Substitutions in a minibinder against bacterial glutaredoxin

The target was a bacterial glutaredoxin: MNVQERIKQQVNSHKVVLYMKGTPQFPQCGFSANAVNILKACGVTDFFSVNVLEDPEIRQGIKEYAQWPTIPQLYVNGEFIGGSDIMTEMYQKGELQKLLESAKAV

The starting minibinder was: MLRLFIRVRNGKEMIEYIKKYIPREIKVIIEILGGSIEGDELNIRLYAYDEDDLLQLYYMIERKLRRLEREKR

The two are predicted to dock like this:
């Protein structure tokens, strides 16, 4: 199974999927830590995290999959939402909270 | 240490954006080399140890710059 097919399975297997550097308990990058903190502030306790530092094929492949050059990357119901900057803007406007509520992720 | 040089317009709005949206946990140095914060130009050099962090900062600034330029029209 090629890396794009693996990513498609991952993002469709859970309501909320976060590609990040490190783990939610031990983030390895401030942008990844920020993404985790935002999800927790939205009340999301059941999200699937993928640590791209452990899988170089996924690290490169996820950038191609979303056409988005950076980590972290947030997926909700299989749909790419954005990275750390988009999540921050959406959270501050209340838009991310509404998206996650409508997806029944909270 | 990786570095990038960016010339940005709308310096005041860009500084407000950086202060609001770049996480404090980011280990990066933002050096203001010249220009006027109140003017239309600001020269910024970005330093980071991690390539993805540097690129994400670059893209955040570029996306915001394009938004600010659209709003001025």
């Amino acid at each position: 199974m090629n890396v794009q097919e693996r990513i498609k399975q991952q993002v469709n297997s859970h309501k909320v999927v976060l590609y990040m550097k490190g783990t939610p308990q031990f983030p390895q990058c401030g942008f990844s830590a920020n993404a985790v903190n935002i999800l927790k502030a939205c009340g999301v306790t059941d999200f699937f995290s993928v640590n791209v530092l452990e899988d170089p094929e996924i690290r490169q492949g996820i950038k191609e999959y979303a056409q988005w050059p950076t980590i972290p990357q947030l997926y909700v119901n299989g749909e790419f939402i954005g990275g750390s900057d988009i999540m921050t803007e959406m959270y501050q406007k209340g838009e991310l909270q509404k998206l996650l509520e409508s997806a029944k992720a909270v | 240490m990786l570095r990038l040089f960016i010339r940005v317009r709308n310096g005041k709005e860009m500084i407000e954006y950086i202060k609001k949206y770049i996480p404090r946990e980011i280990k990066v140095i933002i050096e203001i080399l010249g220009g006027s914060i109140e003017g239309d130009e600001l020269n910024i050099r970005l330093y980071a140890y991690d390539e993805d962090d540097l690129l994400q900062l670059y893209y955040m600034i570029e996306r915001k710059l394009r938004r600010l330029e659209r709003e001025k029209r």

All structures and binding outcomes described here were predicted by computer, and none was measured.

Trial 1 made the binder substitutions P23->E, Q56->S and R67->K, and computed binding went down. In the starting design, loop residue P23 lay against the target's F31, Q56 in helix 2 touched the target's F31 and T70, and R67 formed a salt bridge with the target's E89. The variant could not be placed reliably on the target. A charged glutamate may have been a poor neighbor for an aromatic ring, but no single substitution could be blamed.

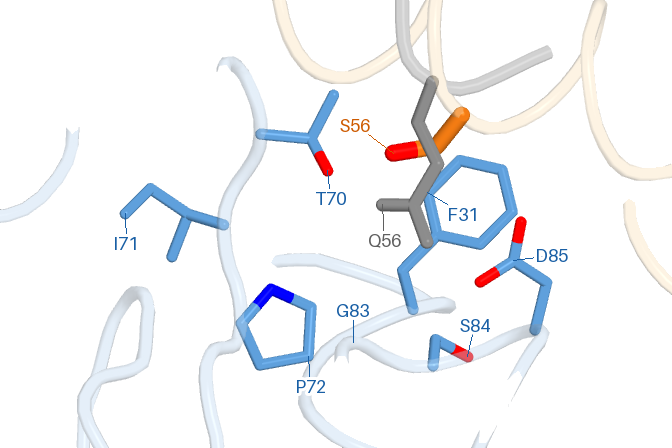
Q56->S near target residues F31, T70 and I71, with the old side chain in gray, the new one in orange and the target's residues in blue. Only one of the repeated predictions is pictured each time, with dashes for its possible hydrogen bonds; the description keeps to bonds found in a majority of the models.

Trial 2 combined K20->R, M60->E and R63->A and gave a poorer predicted binder than the start. K20 in helix 1 had no consistent contact, whereas in helix 2, M60 rested on the target's F31 and D85, and R63 paired with that same aspartate. No dependable complex emerged. Adding an acid beside the target's D85 while removing a positive partner plausibly created repulsion.

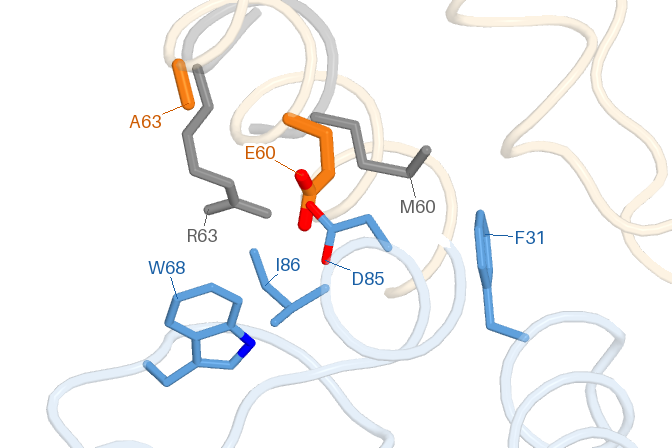
M60->E and R63->A near target residues F31, W68 and D85, with the variant overlaid on the earlier design's pose.

With D50->N, D53->A and Y59->F in trial 3, computed binding fell. The binder's loop residue D50 had formed a salt bridge with the target's K21, while D53 and Y59 in helix 2 had touched the target's F31 and P69, respectively. Removing two acids may have weakened attraction to the target's basic residues, though the variant's placement was too uncertain to tell.

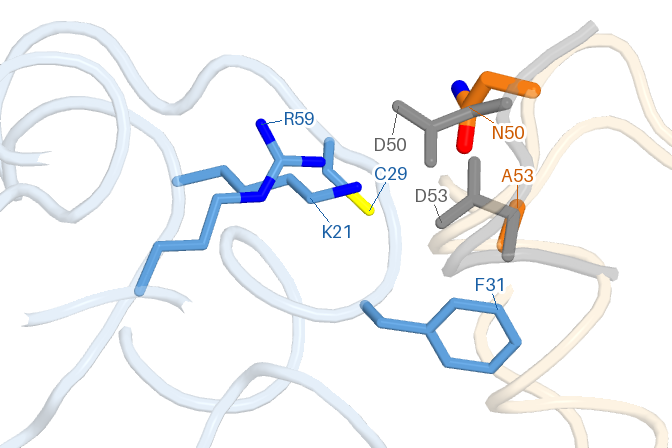
D50->N and D53->A near target residues K21, F31 and R59, with the variant overlaid on the earlier design's pose.

Trial 4, D53->S with R63->Y, left computed binding about the same. S53 made no lasting contact, and Y63 exchanged the salt bridge to the target's D85 for packing against its W68 and P69. The binder shifted, gaining hydrogen bonds from Y17 to the target's D85 and from Q56 to the target's K21, but losing salt bridges from D50 to the target's K21 and from D52 to its K63. Gains and losses apparently balanced, and the start remained the current lead.

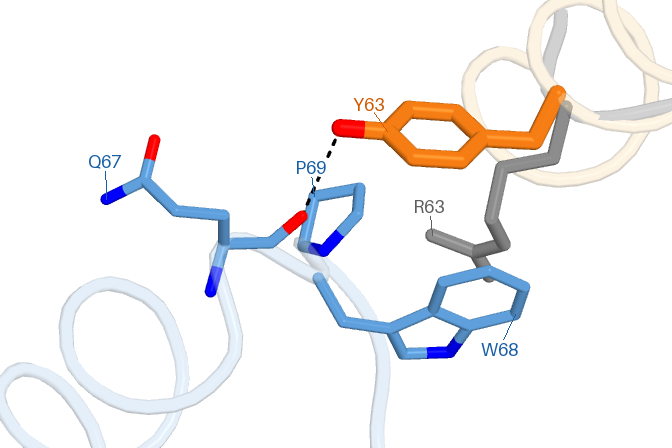
R63->Y near target residues Q67, W68 and P69, with the old binder overlaid on the new pose.

Q56->V and R63->H, in trial 5, produced a poorer predicted binder. There was no trustworthy structure to inspect. Histidine is shorter than arginine and mostly neutral, so it would probably not keep the salt bridge to the target's D85, and beta-branched valine may have suited helix 2 less well than glutamine.

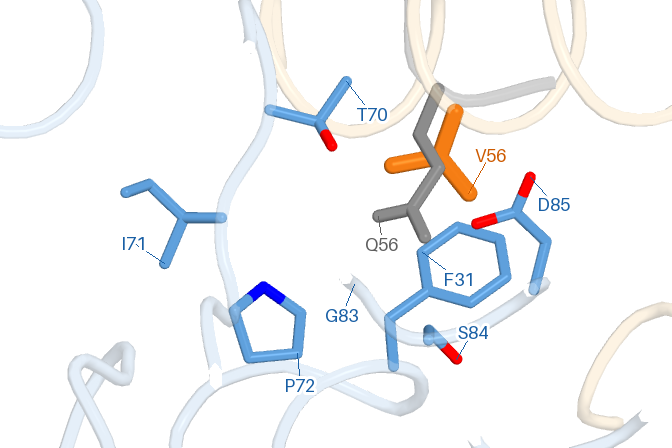
Q56->V near target residues F31, T70 and I71.

Trial 6 introduced E25->N, Q56->S and L57->A, and computed binding went up. E25 had only grazed the target's G30, whereas N25 made a backbone-to-backbone hydrogen bond with it, and the binder's K27 gained a hydrogen bond to the backbone of the target's Q28. S56 still touched the target's F31 and T70, and position 57 stayed marginal. A better seated loop was a plausible explanation, although the substitutions were not separated. All three were carried forward in the current lead.

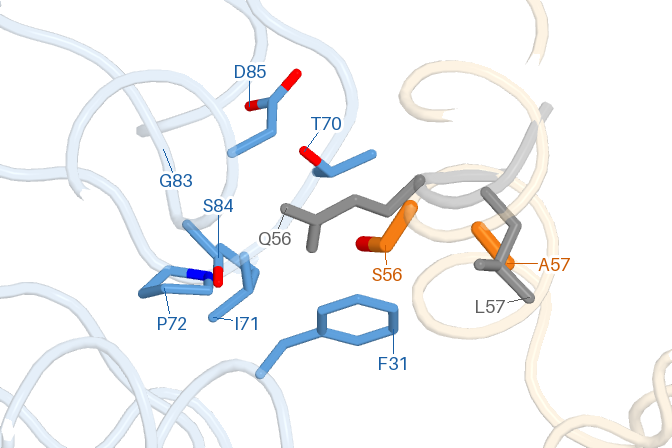
Q56->S and L57->A near target residues F31, T70 and D85.

In trial 7, D50->M, L55->Q and S56->G made a much poorer predicted binder. In the current lead, D50 formed salt bridges with the target's K21 and R59, L55 brushed its P69 and T70, and S56 sat against its F31 and T70. The variant found no convincing position. Methionine could not replace the charge, and glycine may have loosened helix 2 where it met the target.

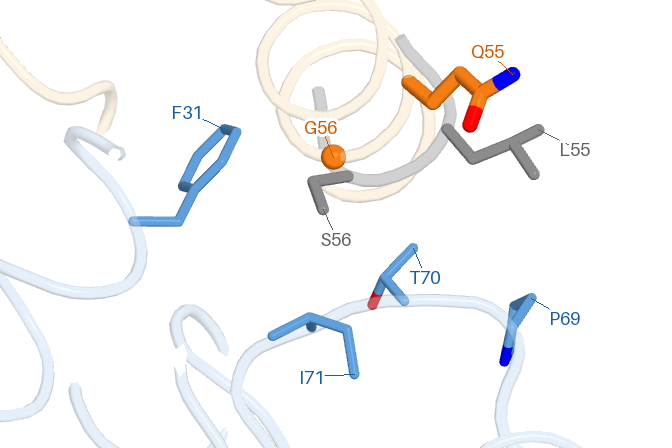
S56->G and L55->Q near target residues F31, P69 and T70.

Trial 8 paired N25->D with D52->R, and computed binding dropped sharply. The binder's D52 had been salt-bridged to the target's K21, R59 and K63, so an arginine there would face a cluster of like charges. That repulsion was the likeliest cause, but the complex could not be modelled reliably, and N25->D might also have disturbed the loop beside the target's G30.

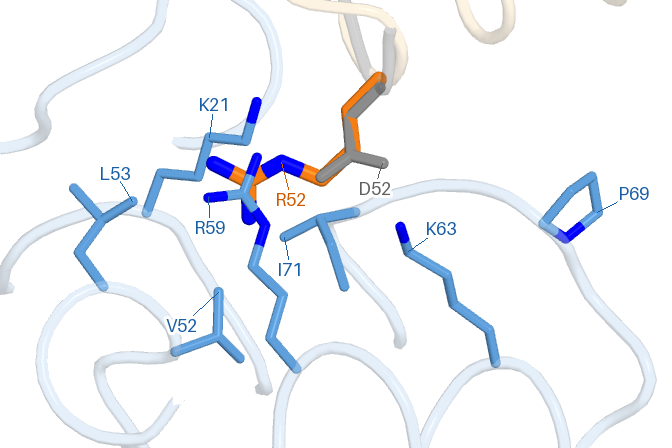
D52->R near target residues K21, R59 and K63, with the variant overlaid on the earlier design's pose.

After P23->L and I26->V in trial 9, computed binding went down. P23 had nestled against the target's G30, F31 and N34, while leucine made no stable contact. V26 kept the target's F31 but lost G30. The binder's N25 gained packing on both, yet K27 lost its hydrogen bond to the target's Q28, and Y21 lost its packing on the target's Q92. Proline's rigid ring may have been shaping the loop as well as supplying contact surface.

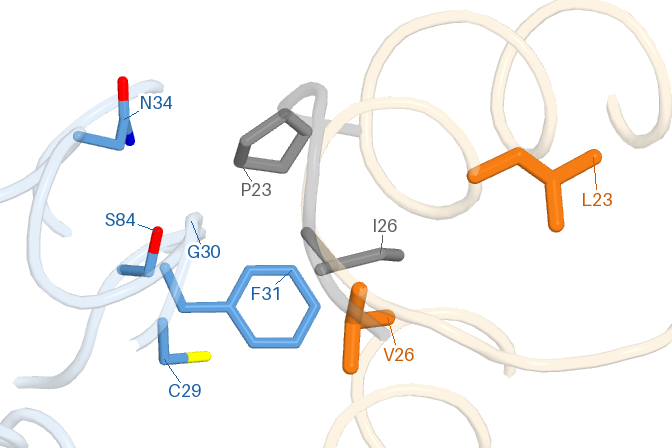
I26->V and P23->L near target residues G30, F31 and N34.

Trial 10 changed only I26->N and yielded a far better predicted binder. Isoleucine had touched the target's G30 and F31, and asparagine touched just F31, so the local contacts did not explain the gain. Elsewhere, the binder's I22 reached the target's F31, L55 settled onto its P69, and S56 hydrogen-bonded to the backbone of its I71. Meanwhile D50 lost the target's K21, M60 lost its F31, and R63 lost its W68. Asparagine tolerates backbone conformations that isoleucine disfavors, which may have let the loop and helix sit more comfortably. This variant became the current lead.

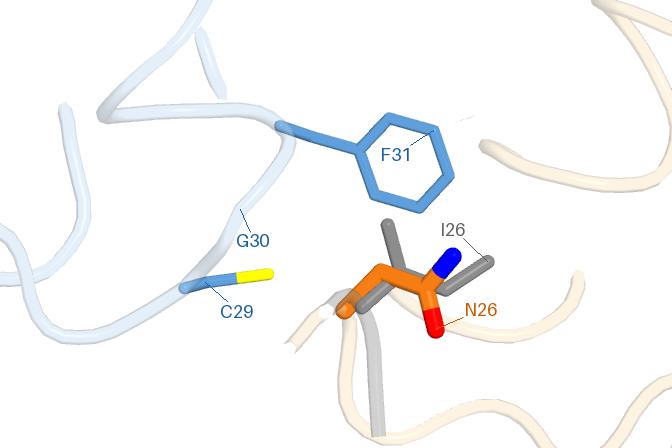
I26->N near target residues C29, G30 and F31.

P23->G and S56->Q in trial 11 sent computed binding steeply down, with no credible bound structure. Glycine removed the ring that had lain on the target's G30, F31 and N34, and probably made the loop more flexible. Glutamine may also have been unable to reproduce serine's hydrogen bond to the backbone of the target's I71.

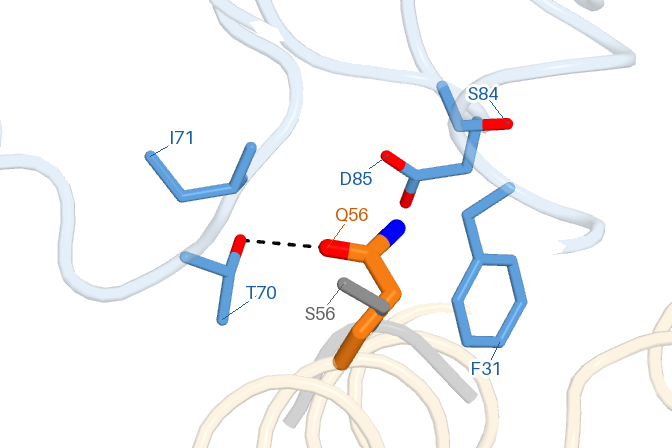
S56->Q near target residues F31, T70 and I71.

Trial 12 tested R67->H alone, and computed binding was essentially unchanged. The salt bridge to the target's E89 disappeared, and histidine made no regular contact in its place. That ion pair therefore seemed to contribute little, as is common when charges are exposed to water. The current lead kept R67.

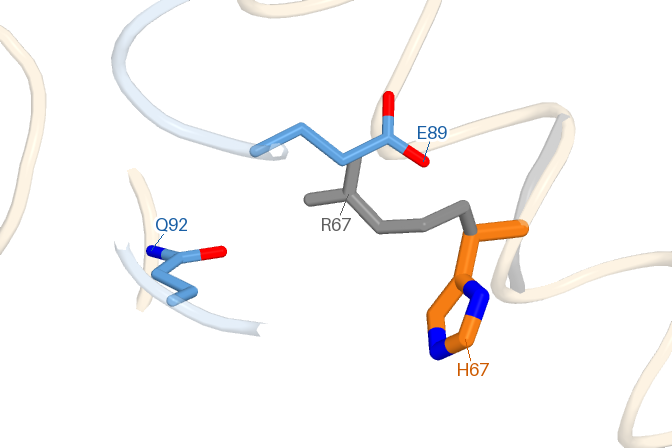
R67->H near target residues E89 and Q92.

Trial 13, with N25->Y and S56->N, gave a much poorer predicted binder. Y25 lost the backbone hydrogen bond to the target's G30, and P23 came away from the target's N34. By contrast, N56 kept the hydrogen bond to the target's I71 and added one to its T70, and the binder's Y21, N26 and V28 all gained packing. The damage may thus have come from the loop, and the additional contacts did not make up for it.

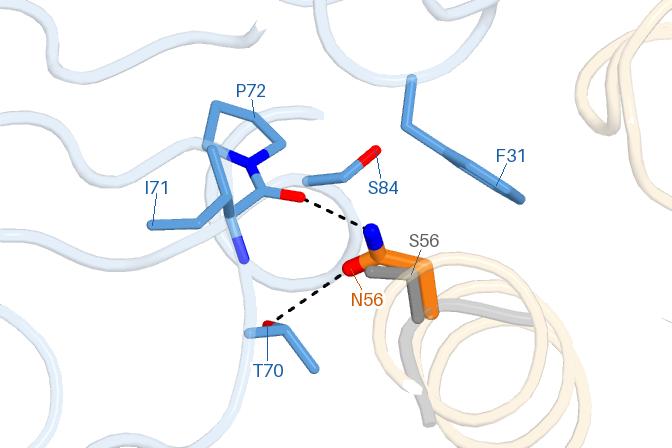
S56->N near target residues F31, T70 and I71.

In trial 14, S56->M and M60->F raised computed binding. M56 gave up serine's hydrogen bond but stretched across the target's F31, T70, S84 and D85. One helical turn along, F60 retained methionine's contacts with the target's S84, D85 and T88 and also reached F31. The binder's Y59 gained the target's W68, while Y59 and R63 stopped packing against its D85. The larger hydrophobic pair probably filled the space beside the target's F31 more fully, though neither could be credited alone. Both joined the current lead.

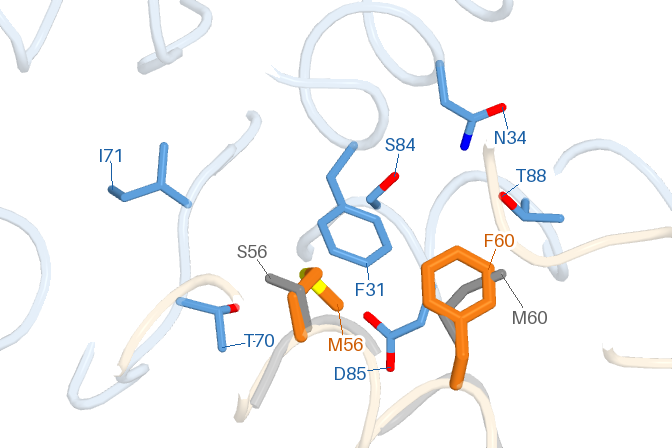
M60->F and S56->M near target residues F31, T70, S84, D85 and T88.

Trial 15 applied N25->E and M56->S, and computed binding fell a long way. E25 preserved the backbone hydrogen bond to the target's G30, but P23 slipped off the target's G30 and F31. S56 touched only the target's F31 and did not recover its earlier hydrogen bond. Lost packing in the helix, a displaced loop, or both could have been responsible.

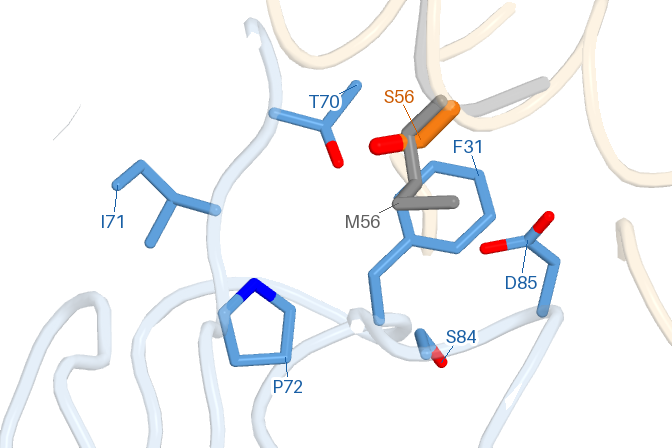
M56->S near target residues F31, T70, S84 and D85.

The trial 16 variant, N25->E with F60->M, was a far poorer predicted binder. M60 reached the same target residues as phenylalanine had, so its contacts offered little explanation. E25, however, only skimmed the target's G30, and P23 lost the target's F31 and N34. This again suggested trouble in the loop, without excluding a better fit for the aromatic ring at binder position 60.

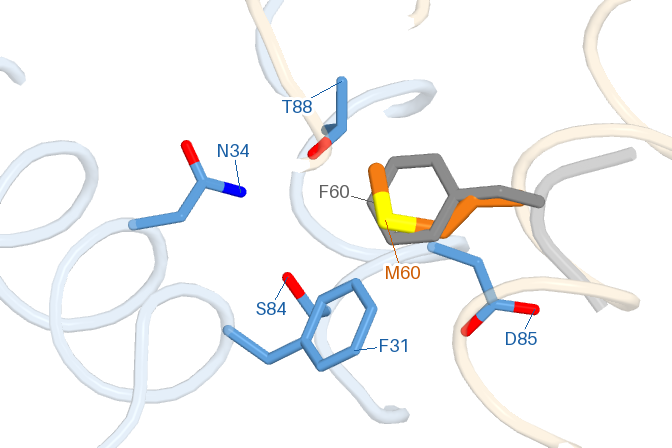
F60->M near target residues F31, S84, D85 and T88.

Trial 17 combined N25->E, N26->V and M56->S, and computed binding went down markedly. E25 held the backbone hydrogen bond, V26 touched the target's G30 and F31 as isoleucine once had, and S56 retained only the target's F31. Returning to a beta-branched loop residue and a small helix residue may have undone earlier gains, but neither effect could be separated from that of the glutamate.

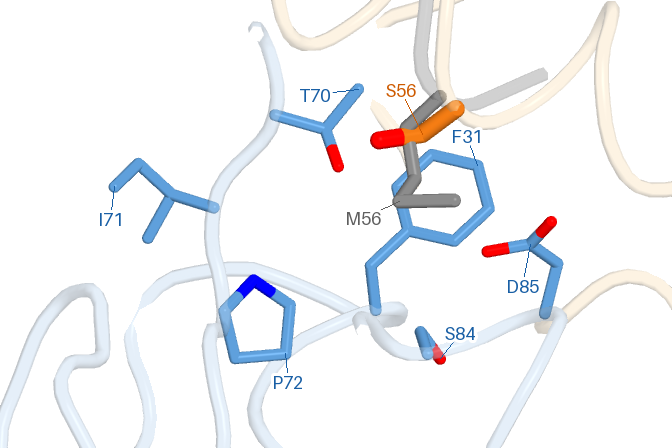
M56->S beside target residues F31, T70, I71 and D85.

The best design overall came from trial 14 and was a far better predicted binder than the start. It carried E25->N, I26->N, Q56->M, L57->A and M60->F, giving this sequence: MLRLFIRVRNGKEMIEYIKKYIPRNNKVIIEILGGSIEGDELNIRLYAYDEDDLLMAYYFIERKLRRLEREKR

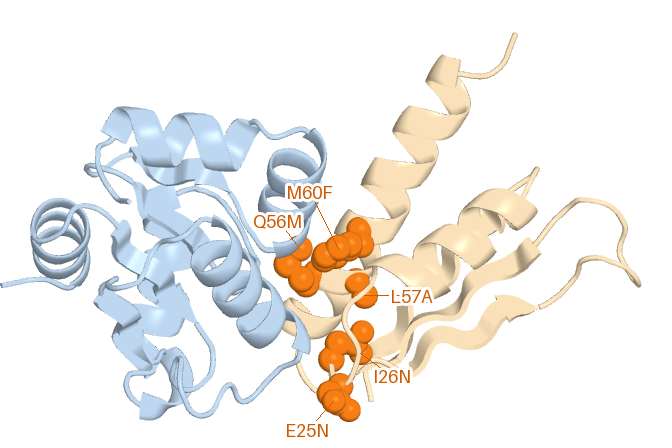
The whole final complex, with the target in pale blue, the binder in pale orange and the side chains that differ from the start as orange spheres.

Taken together, the predictions favored a binder that surrounded the target's F31 with a loop and a helix. In the loop, I22, P23 and N26 touched that ring, while the backbone of N25 bonded to the target's G30. Asparagine at binder position 26 had the clearest support, because it gave a large predicted gain alone. In helix 2, the favored pairing was methionine at 56 and phenylalanine at 60, providing hydrophobic bulk between the target's F31 and its S84 and D85, with the binder's L55 and Y59 covering the area around the target's P69.

Around that center, the predictions favored acids at binder positions 50, 52 and 53, facing the target's K21, R59 and K63. The binder's R63 and R67 complemented the target's D85 and E89, although R67 was dispensable and tyrosine at 63 was tolerated alongside D53->S. The changes to avoid, all inferred from combined substitutions, were replacing P23, putting an acid or tyrosine at 25, removing the charge at 50 or reversing it at 52, placing glycine at 56, and introducing an acid at 60.